# Designing a minibinder for a copper-binding protein

A lysine near the N-terminus of the target, a copper-binding protein from Pseudomonadota, lies among acidic and aromatic side chains of a 93-residue minibinder. It begins a long target strand that pairs with the binder's second strand, while the binder's first two helices also meet a separate, methionine-rich surface.

Target sequence: MKKMIVLIAALTLSAPLYAQPAAPAAAAASVMSDGVVRKIDTSTNKITLKHGPIANLDMPGMTMVFRVVSPTLLNNVKVGDTVKFRVEKINGAMTVMDIQPVK

Starting binder sequence: SIRKFVLEIRLGGYVFRFEFELEFDSEEEAERFEMKMQYMKWFFRQNPGDFERFMREMRESGWFDEEDMETLEMMRDEYRRLYREYERRLRRQ

A model of the two together, with the target as the first chain:
């Protein structure tokens, strides 16, 4: 349970920075990303991964919760496993399309 | 525990900056919210100010709970107020 104590919102001019790099074009969906399994929830078909960068999404490394495209993907991994995985955004939901342990 | 968070949304030469403090019952709850903040920062870098889409996607995913959604609603309301000011400034520029 959490409670908001303070919220301050302000609008300011953006200082000219060095440059705002353009977002790179989305990479092909065949790119595998690295991660470590932090939690598996078979009742809701979700997996929590501490992952490295996901190039096709221009996403830096973080820990987040993913849906899986098929519940059977969860059968091949355990909490603590180092994995390679592929993710796509399907109908707004970040979804693991393939996941496999790395020995 | 009390954690301070900052979200910056860049749009049209302006920065919409949100500073907020949340009180959590446990350090574990706070750490989980920090993960959500990292994702939120990424989303709003890709889709500046699109709170309606973000909230819809997070509700459908089941990752953000009702208290998280209440926090987002307060931030969205502040964003809407600042957006009207942003539009006024653009028209005067």
């Amino acid at each position: 349970m959490k409670k908001m104590i303070v919220l301050i919102a302000a609008l300011t001019l953006s200082a000219p920075l060095y440059a705002q790099p353009a977002a790179p074009a989305a990479a092909a969906a065949s790119v595998m990303s690295d991660g470590v399994v932090r939690k598996i929830d078979t009742s809701t078909n979700k997996i929590t991964l501490k992952h490295g960068p996901i190039a096709n999404l221009d996403m830096p490394g973080m820990t987040m919760v993913f849906r899986v495209v098929s519940p059977t993907l969860l059968n091949n991994v355990k909490v603590g496993d180092t994995v390679k995985f592929r993710v796509e955004k399907i109908n707004g939901a970040m979804t693991v399309m393939d996941i496999q342990p790395v020995k | 525990s009390i954690r301070k968070f900052v979200l910056e949304i860049r749009l049209g030469g302006y920065v919409f900056r949100f500073e907020f403090e949340l009180e959590f019952d446990s350090e574990e709850e706070a750490e989980r919210f920090e993960m959500k903040m990292q994702y939120m920062k990424w989303f709003f870098r890709q889709n500046p100010g699109d709170f309606e889409r973000f909230m819809r996607e997070m509700r459908e995913s089941g990752w953000f709970d009702e208290e998280d959604m209440e926090t987002l609603e307060m931030m969205r309301d502040e964003y809407r107020r600042l957006y009207r000011e942003y539009e006024r400034r653009l028209r005067r520029q």

All structures and outcomes here come from computation, not experiment. Each design makes substitutions in the parent sequence, meaning the best binder so far, and is compared with it.

## Design 1

Q: Binder Gln38, in helix 1, rests against target Met62. True or false: glutamine 38 to phenylalanine would cost the binder some binding.

A: True, the predicted loss is large. No reliable complex emerges, perhaps because a rigid aromatic ring is too bulky for the space beside Met62.

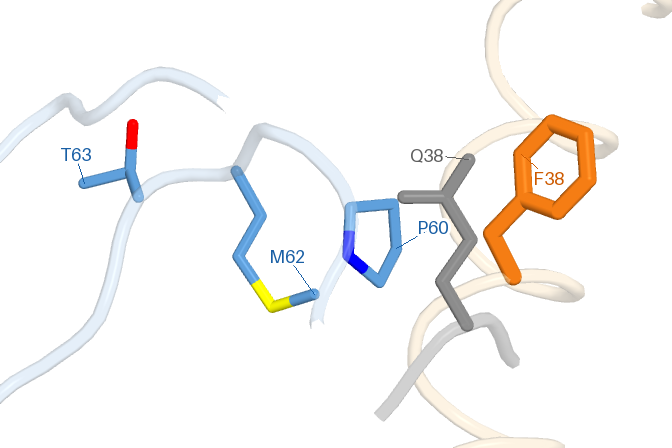
Glutamine 38 to phenylalanine, with the old side chain gray, the new one orange, and target Pro60, Met62 and Thr63 blue. Each close-up shows one of several predicted models, with close polar atoms joined by dashes; the text counts only contacts that most of the models share.

## Design 2

Q: Binder Phe20, in strand 2, touches target Met4 and Leu7, and binder Arg53, in helix 2, sits near the like-charged target Lys89. Is the interaction likely to be reinforced by phenylalanine 20 to threonine with arginine 53 to tyrosine?

A: No, it is predicted to be undermined, and the binder's placement becomes uncertain. Threonine may cover the hydrophobic target strand poorly, but the two substitutions cannot be judged separately.

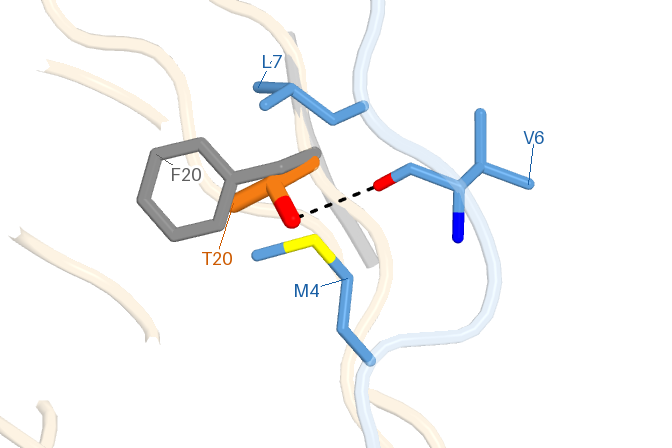
Phenylalanine 20 to threonine, beside target Met4, Val6 and Leu7.

## Design 3

Q: Binder Glu29, in helix 1, touches target Met1 and hydrogen-bonds to its backbone, while binder Met75, in helix 3, grazes target Leu7. Is a variant with glutamate 29 to arginine and methionine 75 to glutamine worth synthesizing for tighter binding?

A: No, it is expected to bind worse, and no dependable structure results. Arginine may be unwelcome near the target's positive N-terminus, though the polar glutamine could also contribute.

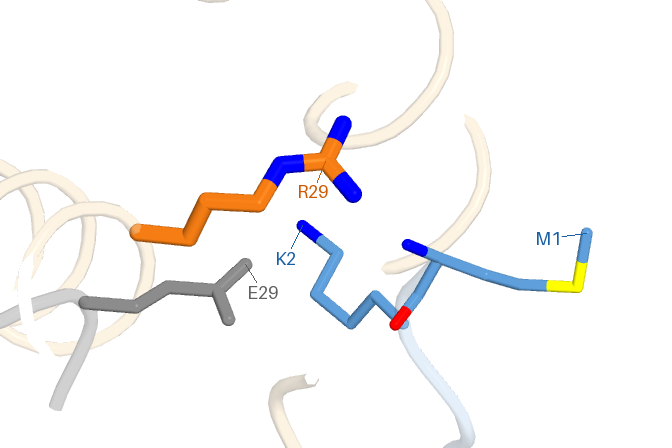
Glutamate 29 to arginine, beside target Met1 and Lys2.

## Design 4

Q: Binder Met35, in helix 1, lies against target Thr63. Is the effect of methionine 35 to glutamine on affinity positive, negative, or null?

A: Positive in the prediction, and this becomes the parent sequence. Gln35 still touches Thr63. Its reach resembles methionine's, and its amide plausibly suits a polar neighbor better.

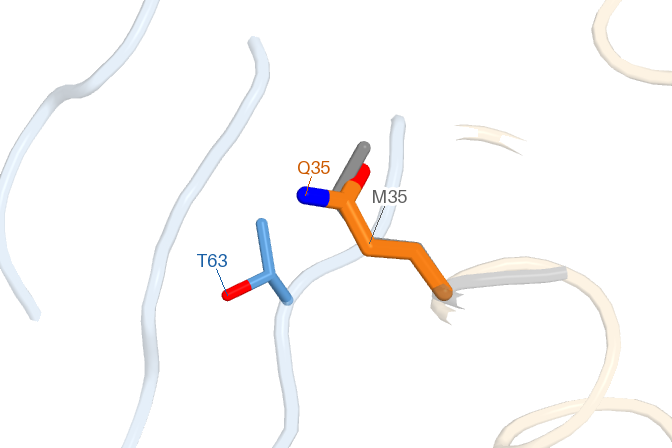
Methionine 35 to glutamine, beside target Thr63.

## Design 5

Q: Binder Lys4, in strand 1, has no lasting contact with the target. True or false: lysine 4 to arginine would cost some binding.

A: False; predicted binding is retained. Arginine keeps the charge and likewise finds no regular partner on the target. The parent sequence keeps lysine.

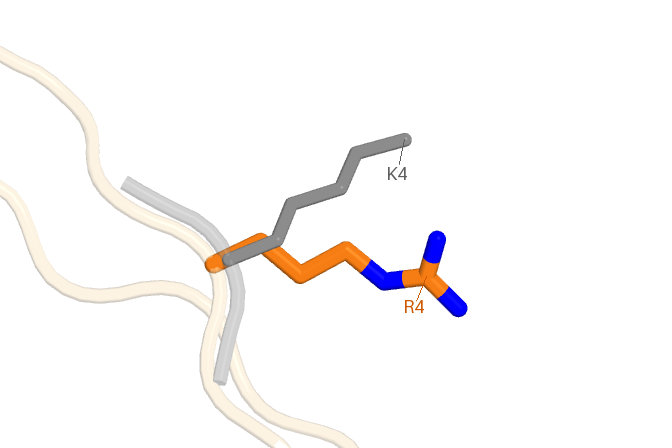
Lysine 4 to arginine, with no target residue near enough to draw.

## Design 6

Q: Binder Gln38 contacts target Met62. Is glutamine 38 to serine likely to reinforce the interaction?

A: No, the modelled interaction is left about as is, and glutamine stays. Ser38 still reaches Met62, although binder Phe18 loses touch with target Leu7. Position 38 seems to accept a smaller side chain more readily than a bulky ring.

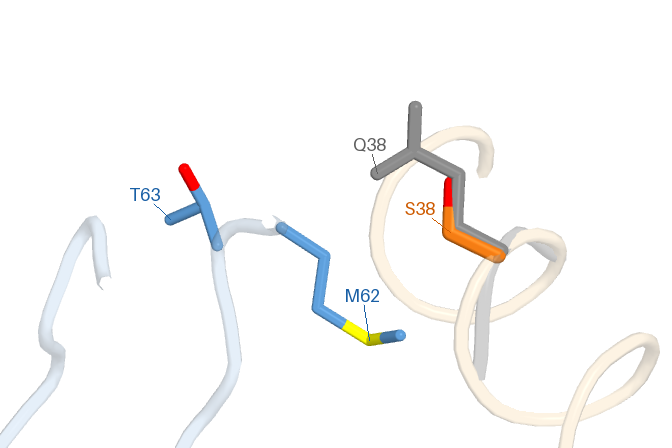
Glutamine 38 to serine, near target Met62 and Thr63.

## Design 7

Q: Binder Leu22, in strand 2, sits against target Lys2 and Met4. Is the leucine 22 to tyrosine variant worth making for tighter binding?

A: No, its predicted binding is worse. Tyr22 keeps both neighbors and adds target Lys3, but binder Phe18 and Glu78 lose target Leu7, and binder Glu23 loses target Ile5. The larger ring may disturb the fit farther along the strand.

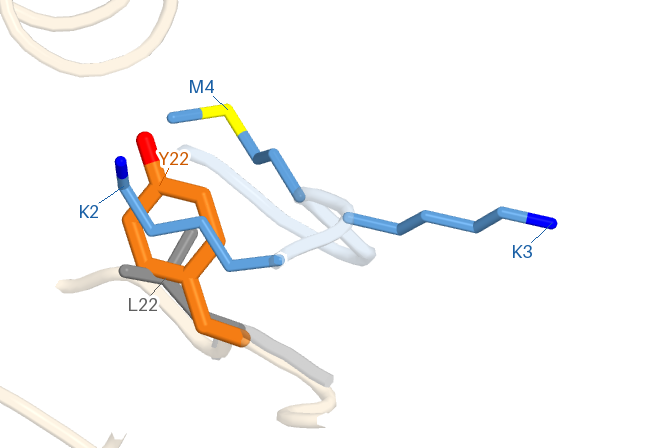
Leucine 22 to tyrosine, near target Lys2, Lys3 and Met4.

## Design 8

Q: Binder Glu21, in strand 2, pairs backbone to backbone with target Ile5 and Val6 and also leans on Val6. Is the effect of glutamate 21 to methionine positive, negative, or null?

A: Null for computed affinity, so glutamate stays. Met21 gives up the packing but keeps the hydrogen bonds, suggesting that the backbone does the work here.

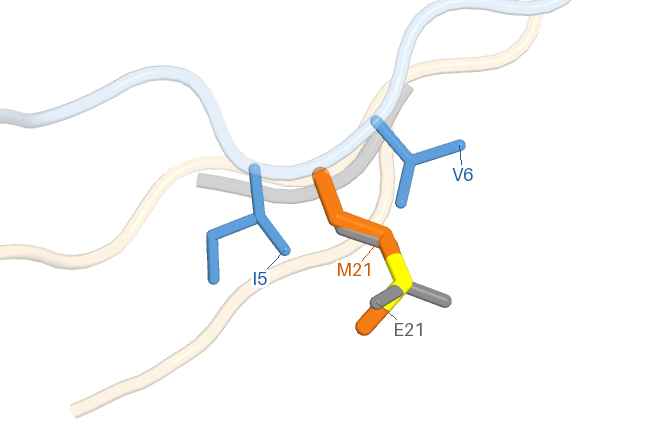
Glutamate 21 to methionine, near target Ile5 and Val6.

## Design 9

Q: Binder Met58, in helix 2, makes no consistent target contact, while binder Thr71, in helix 3, touches target Met4. True or false: methionine 58 to glutamine with threonine 71 to isoleucine would cost binding.

A: False; the design gains predicted binding, and both substitutions enter the parent sequence. Ile71 touches target Lys2 as well as Met4, while Gln58 has no regular partner. Binder Glu29 gains packing and a salt bridge with Lys2, although binder Lys36 now brings a like charge close. A snugger, more hydrophobic seat for the target strand is a plausible cause, but neither substitution is tested alone.

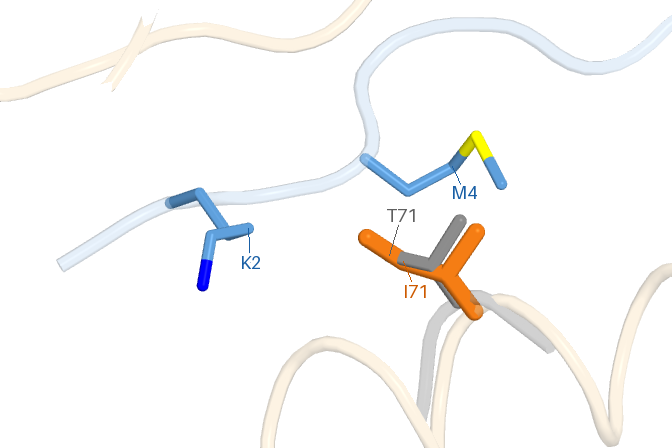
Threonine 71 to isoleucine, near target Lys2 and Met4.

## Design 10

Q: Binder Glu23, in strand 2, pairs with the backbone of target Lys3 and touches target Ile5. Binder Trp42, in helix 1, hydrogen-bonds to the backbone of target Leu57 and Asp58 and lies against target Leu57, Met59 and Met94. Is the interaction likely to be reinforced by glutamate 23 to leucine with tryptophan 42 to methionine?

A: No, it is predicted to be severely undermined, with no trustworthy arrangement of the chains. Methionine lacks tryptophan's broad ring and hydrogen-bond donor, which could explain the loss, though Leu23 may share responsibility.

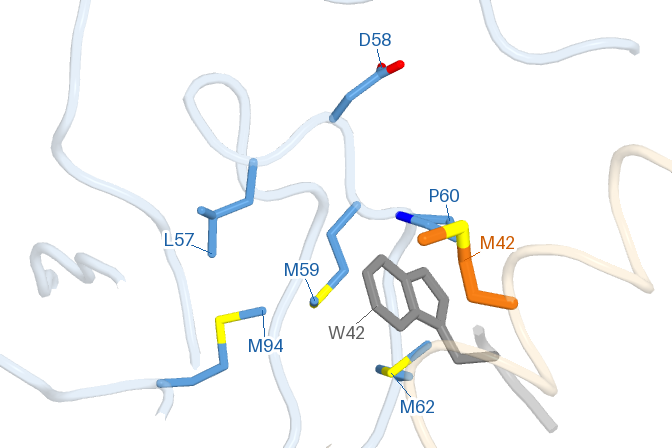
Tryptophan 42 to methionine, with target Leu57, Asp58, Met59 and Met94 among its neighbors.

## Design 11

Q: Binder Met74, in helix 3, contacts target Met4. Is methionine 74 to glutamate worth synthesizing for tighter binding?

A: Probably not; computed binding looks unchanged, and methionine stays. Glu74 still touches Met4, presumably through its methylene groups. At target Ser14, a hydrogen bond with the backbone of binder Gly13 replaces one with binder Arg10, and binder Met75 settles against target Leu7.

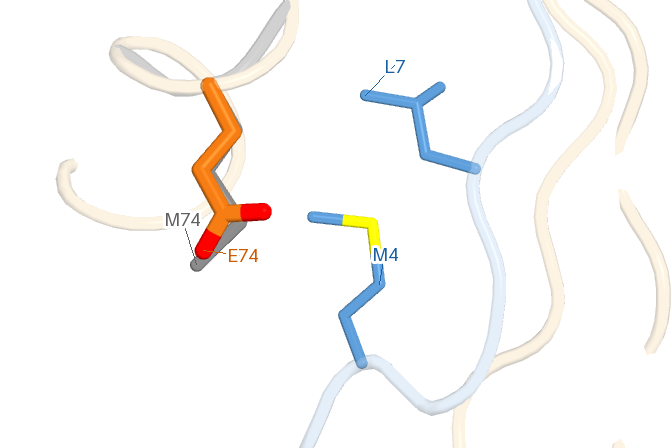
Methionine 74 to glutamate, near target Met4 and Leu7.

## Design 12

Q: Binder Tyr39, in helix 1, nestles among target Met59, Met62, Met64 and Met94. Is the effect of tyrosine 39 to alanine positive, negative, or null?

A: Null in the prediction, and tyrosine stays. Ala39 reaches only Met62, and binder Gln35, Gln38 and Trp42 lose their packing against target Thr63, Met62 and Leu57, respectively. New polar contacts may compensate: binder Gln58 hydrogen-bonds to the Thr63 backbone, while binder Glu60 forms a salt bridge with target Lys46 and bonds through its own backbone to target Lys39.

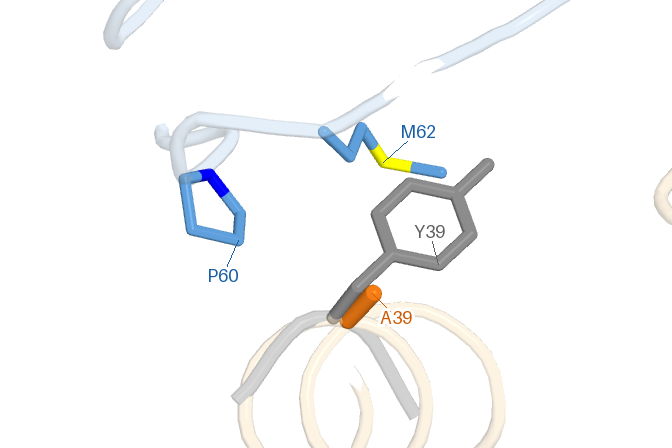
Tyrosine 39 to alanine near target Pro60 and Met62, with the old binder overlaid on the new pose.

## Design 13

Q: Binder Gln35 rests against target Thr63. True or false: glutamine 35 to isoleucine would cost binding.

A: True, much of the predicted binding is lost, leaving no reliable complex to inspect. Since methionine and glutamine both fit, isoleucine's shorter, β-branched shape is a likelier problem than its hydrophobicity.

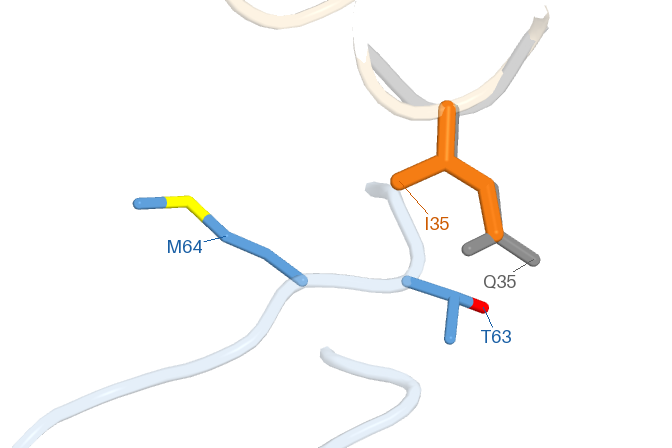
Glutamine 35 to isoleucine, near target Thr63 and Met64.

## Design 14

Q: Binder Ser61, in helix 2, touches target Ala93 and hydrogen-bonds through its backbone to target Lys46. Is serine 61 to methionine likely to reinforce the interaction?

A: Yes, the modelled interaction is reinforced, and Met61 joins the parent sequence. It spreads across target Lys46, Val65, Phe66, Arg67 and Ala93. This broader packing apparently outweighs the loss of hydrogen bonds from the binder's backbone at positions 60 to 62, and of packing between binder Glu57 and target Lys89.

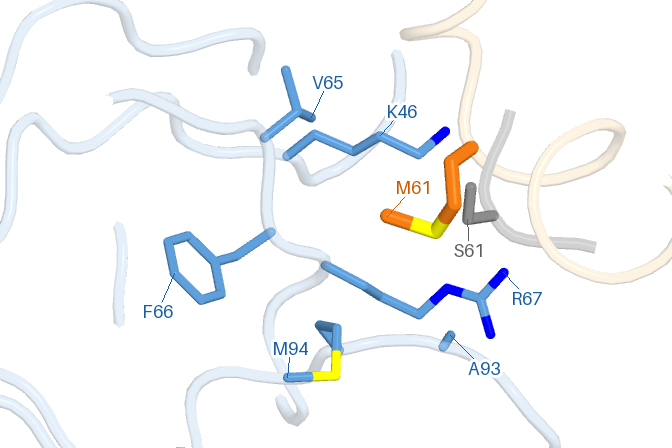
Serine 61 to methionine, near target Lys46, Val65, Phe66, Arg67, Ala93 and Met94.

## Design 15

Q: Binder Ile2, in strand 1, touches target Ile5. Is isoleucine 2 to proline worth making for tighter binding?

A: Probably not; predicted binding looks unchanged, so isoleucine stays. Pro2 keeps the contact. Proline often disrupts strands, but may be tolerated this close to the chain's end.

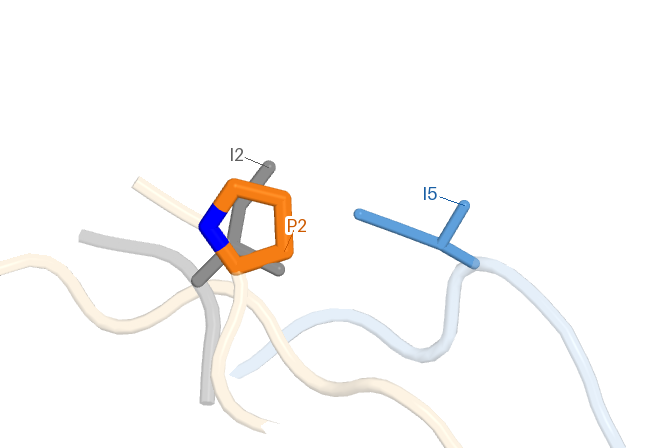
Isoleucine 2 to proline, beside target Ile5.

## Design 16

Q: Binder Phe20 covers target Met4 and Leu7. Is the effect of phenylalanine 20 to methionine positive, negative, or null?

A: Null for modelled affinity, and phenylalanine stays. Met20 touches both residues, suggesting that hydrophobic bulk suffices without a ring.

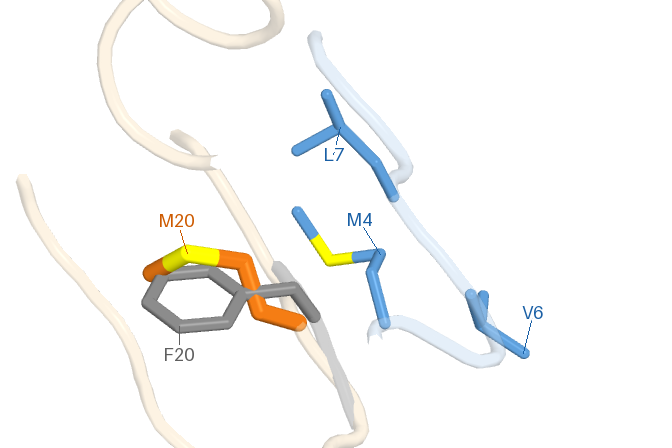
Phenylalanine 20 to methionine, beside target Met4, Val6 and Leu7.

## Design 17

Q: Binder Met74 lies against target Met4. True or false: methionine 74 to leucine would cost binding.

A: False; binding is expected to hold, and the parent sequence is unchanged. Leucine maintains the contact, as glutamate does, so this position appears permissive.

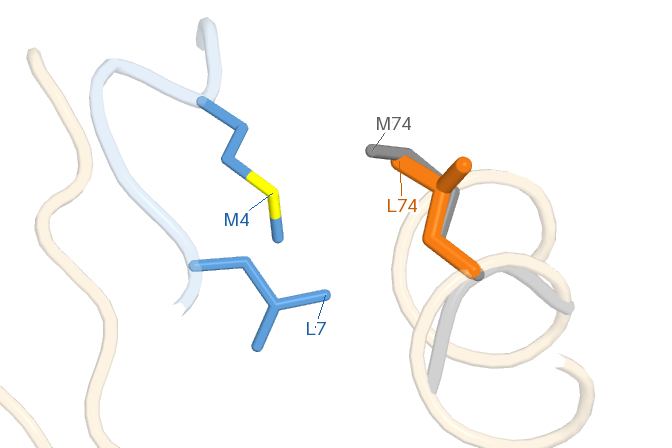
Methionine 74 to leucine, beside target Met4 and Leu7.

## What the target wants from a binder

Design 14 is the best overall and is predicted to bind far better than the start. It carries methionine 35 to glutamine, methionine 58 to glutamine, serine 61 to methionine and threonine 71 to isoleucine.

Final binder sequence: SIRKFVLEIRLGGYVFRFEFELEFDSEEEAERFEQKMQYMKWFFRQNPGDFERFMREQREMGWFDEEDMEILEMMRDEYRRLYREYERRLRRQ

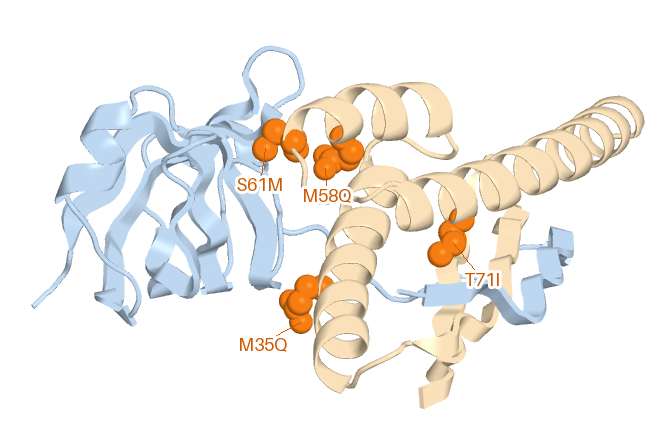
The final complex, with the target pale blue, the binder pale orange and side chains that differ from the start as orange spheres.

Along the target's N-terminal strand, the predictions favor backbone pairing with binder strand 2, supported by hydrophobic side chains: phenylalanine or methionine at 20, leucine at 22, and isoleucine at 71, the last tested only alongside Gln58. Binder Glu29, Asp65, Glu67 and Asp68 surround target Lys2 with salt bridges.

On the second surface, they favor glutamine at binder position 35, which hydrogen-bonds to the backbone of target Thr63 in the final model, and a long, flexible methionine at 61. Binder Trp42 appears worth keeping, whereas Tyr39 can shrink despite its extensive contacts. Binder positions 2, 4, 21 and 74 tolerate the substitutions tried without gaining from them.

The predictions disfavor bulky rings at binder positions 22 and 38 and β-branched isoleucine at 35. Less certainly, because the evidence comes from paired substitutions, they argue against a small polar residue at 20, a positive charge at 29 and the removal of tryptophan at 42.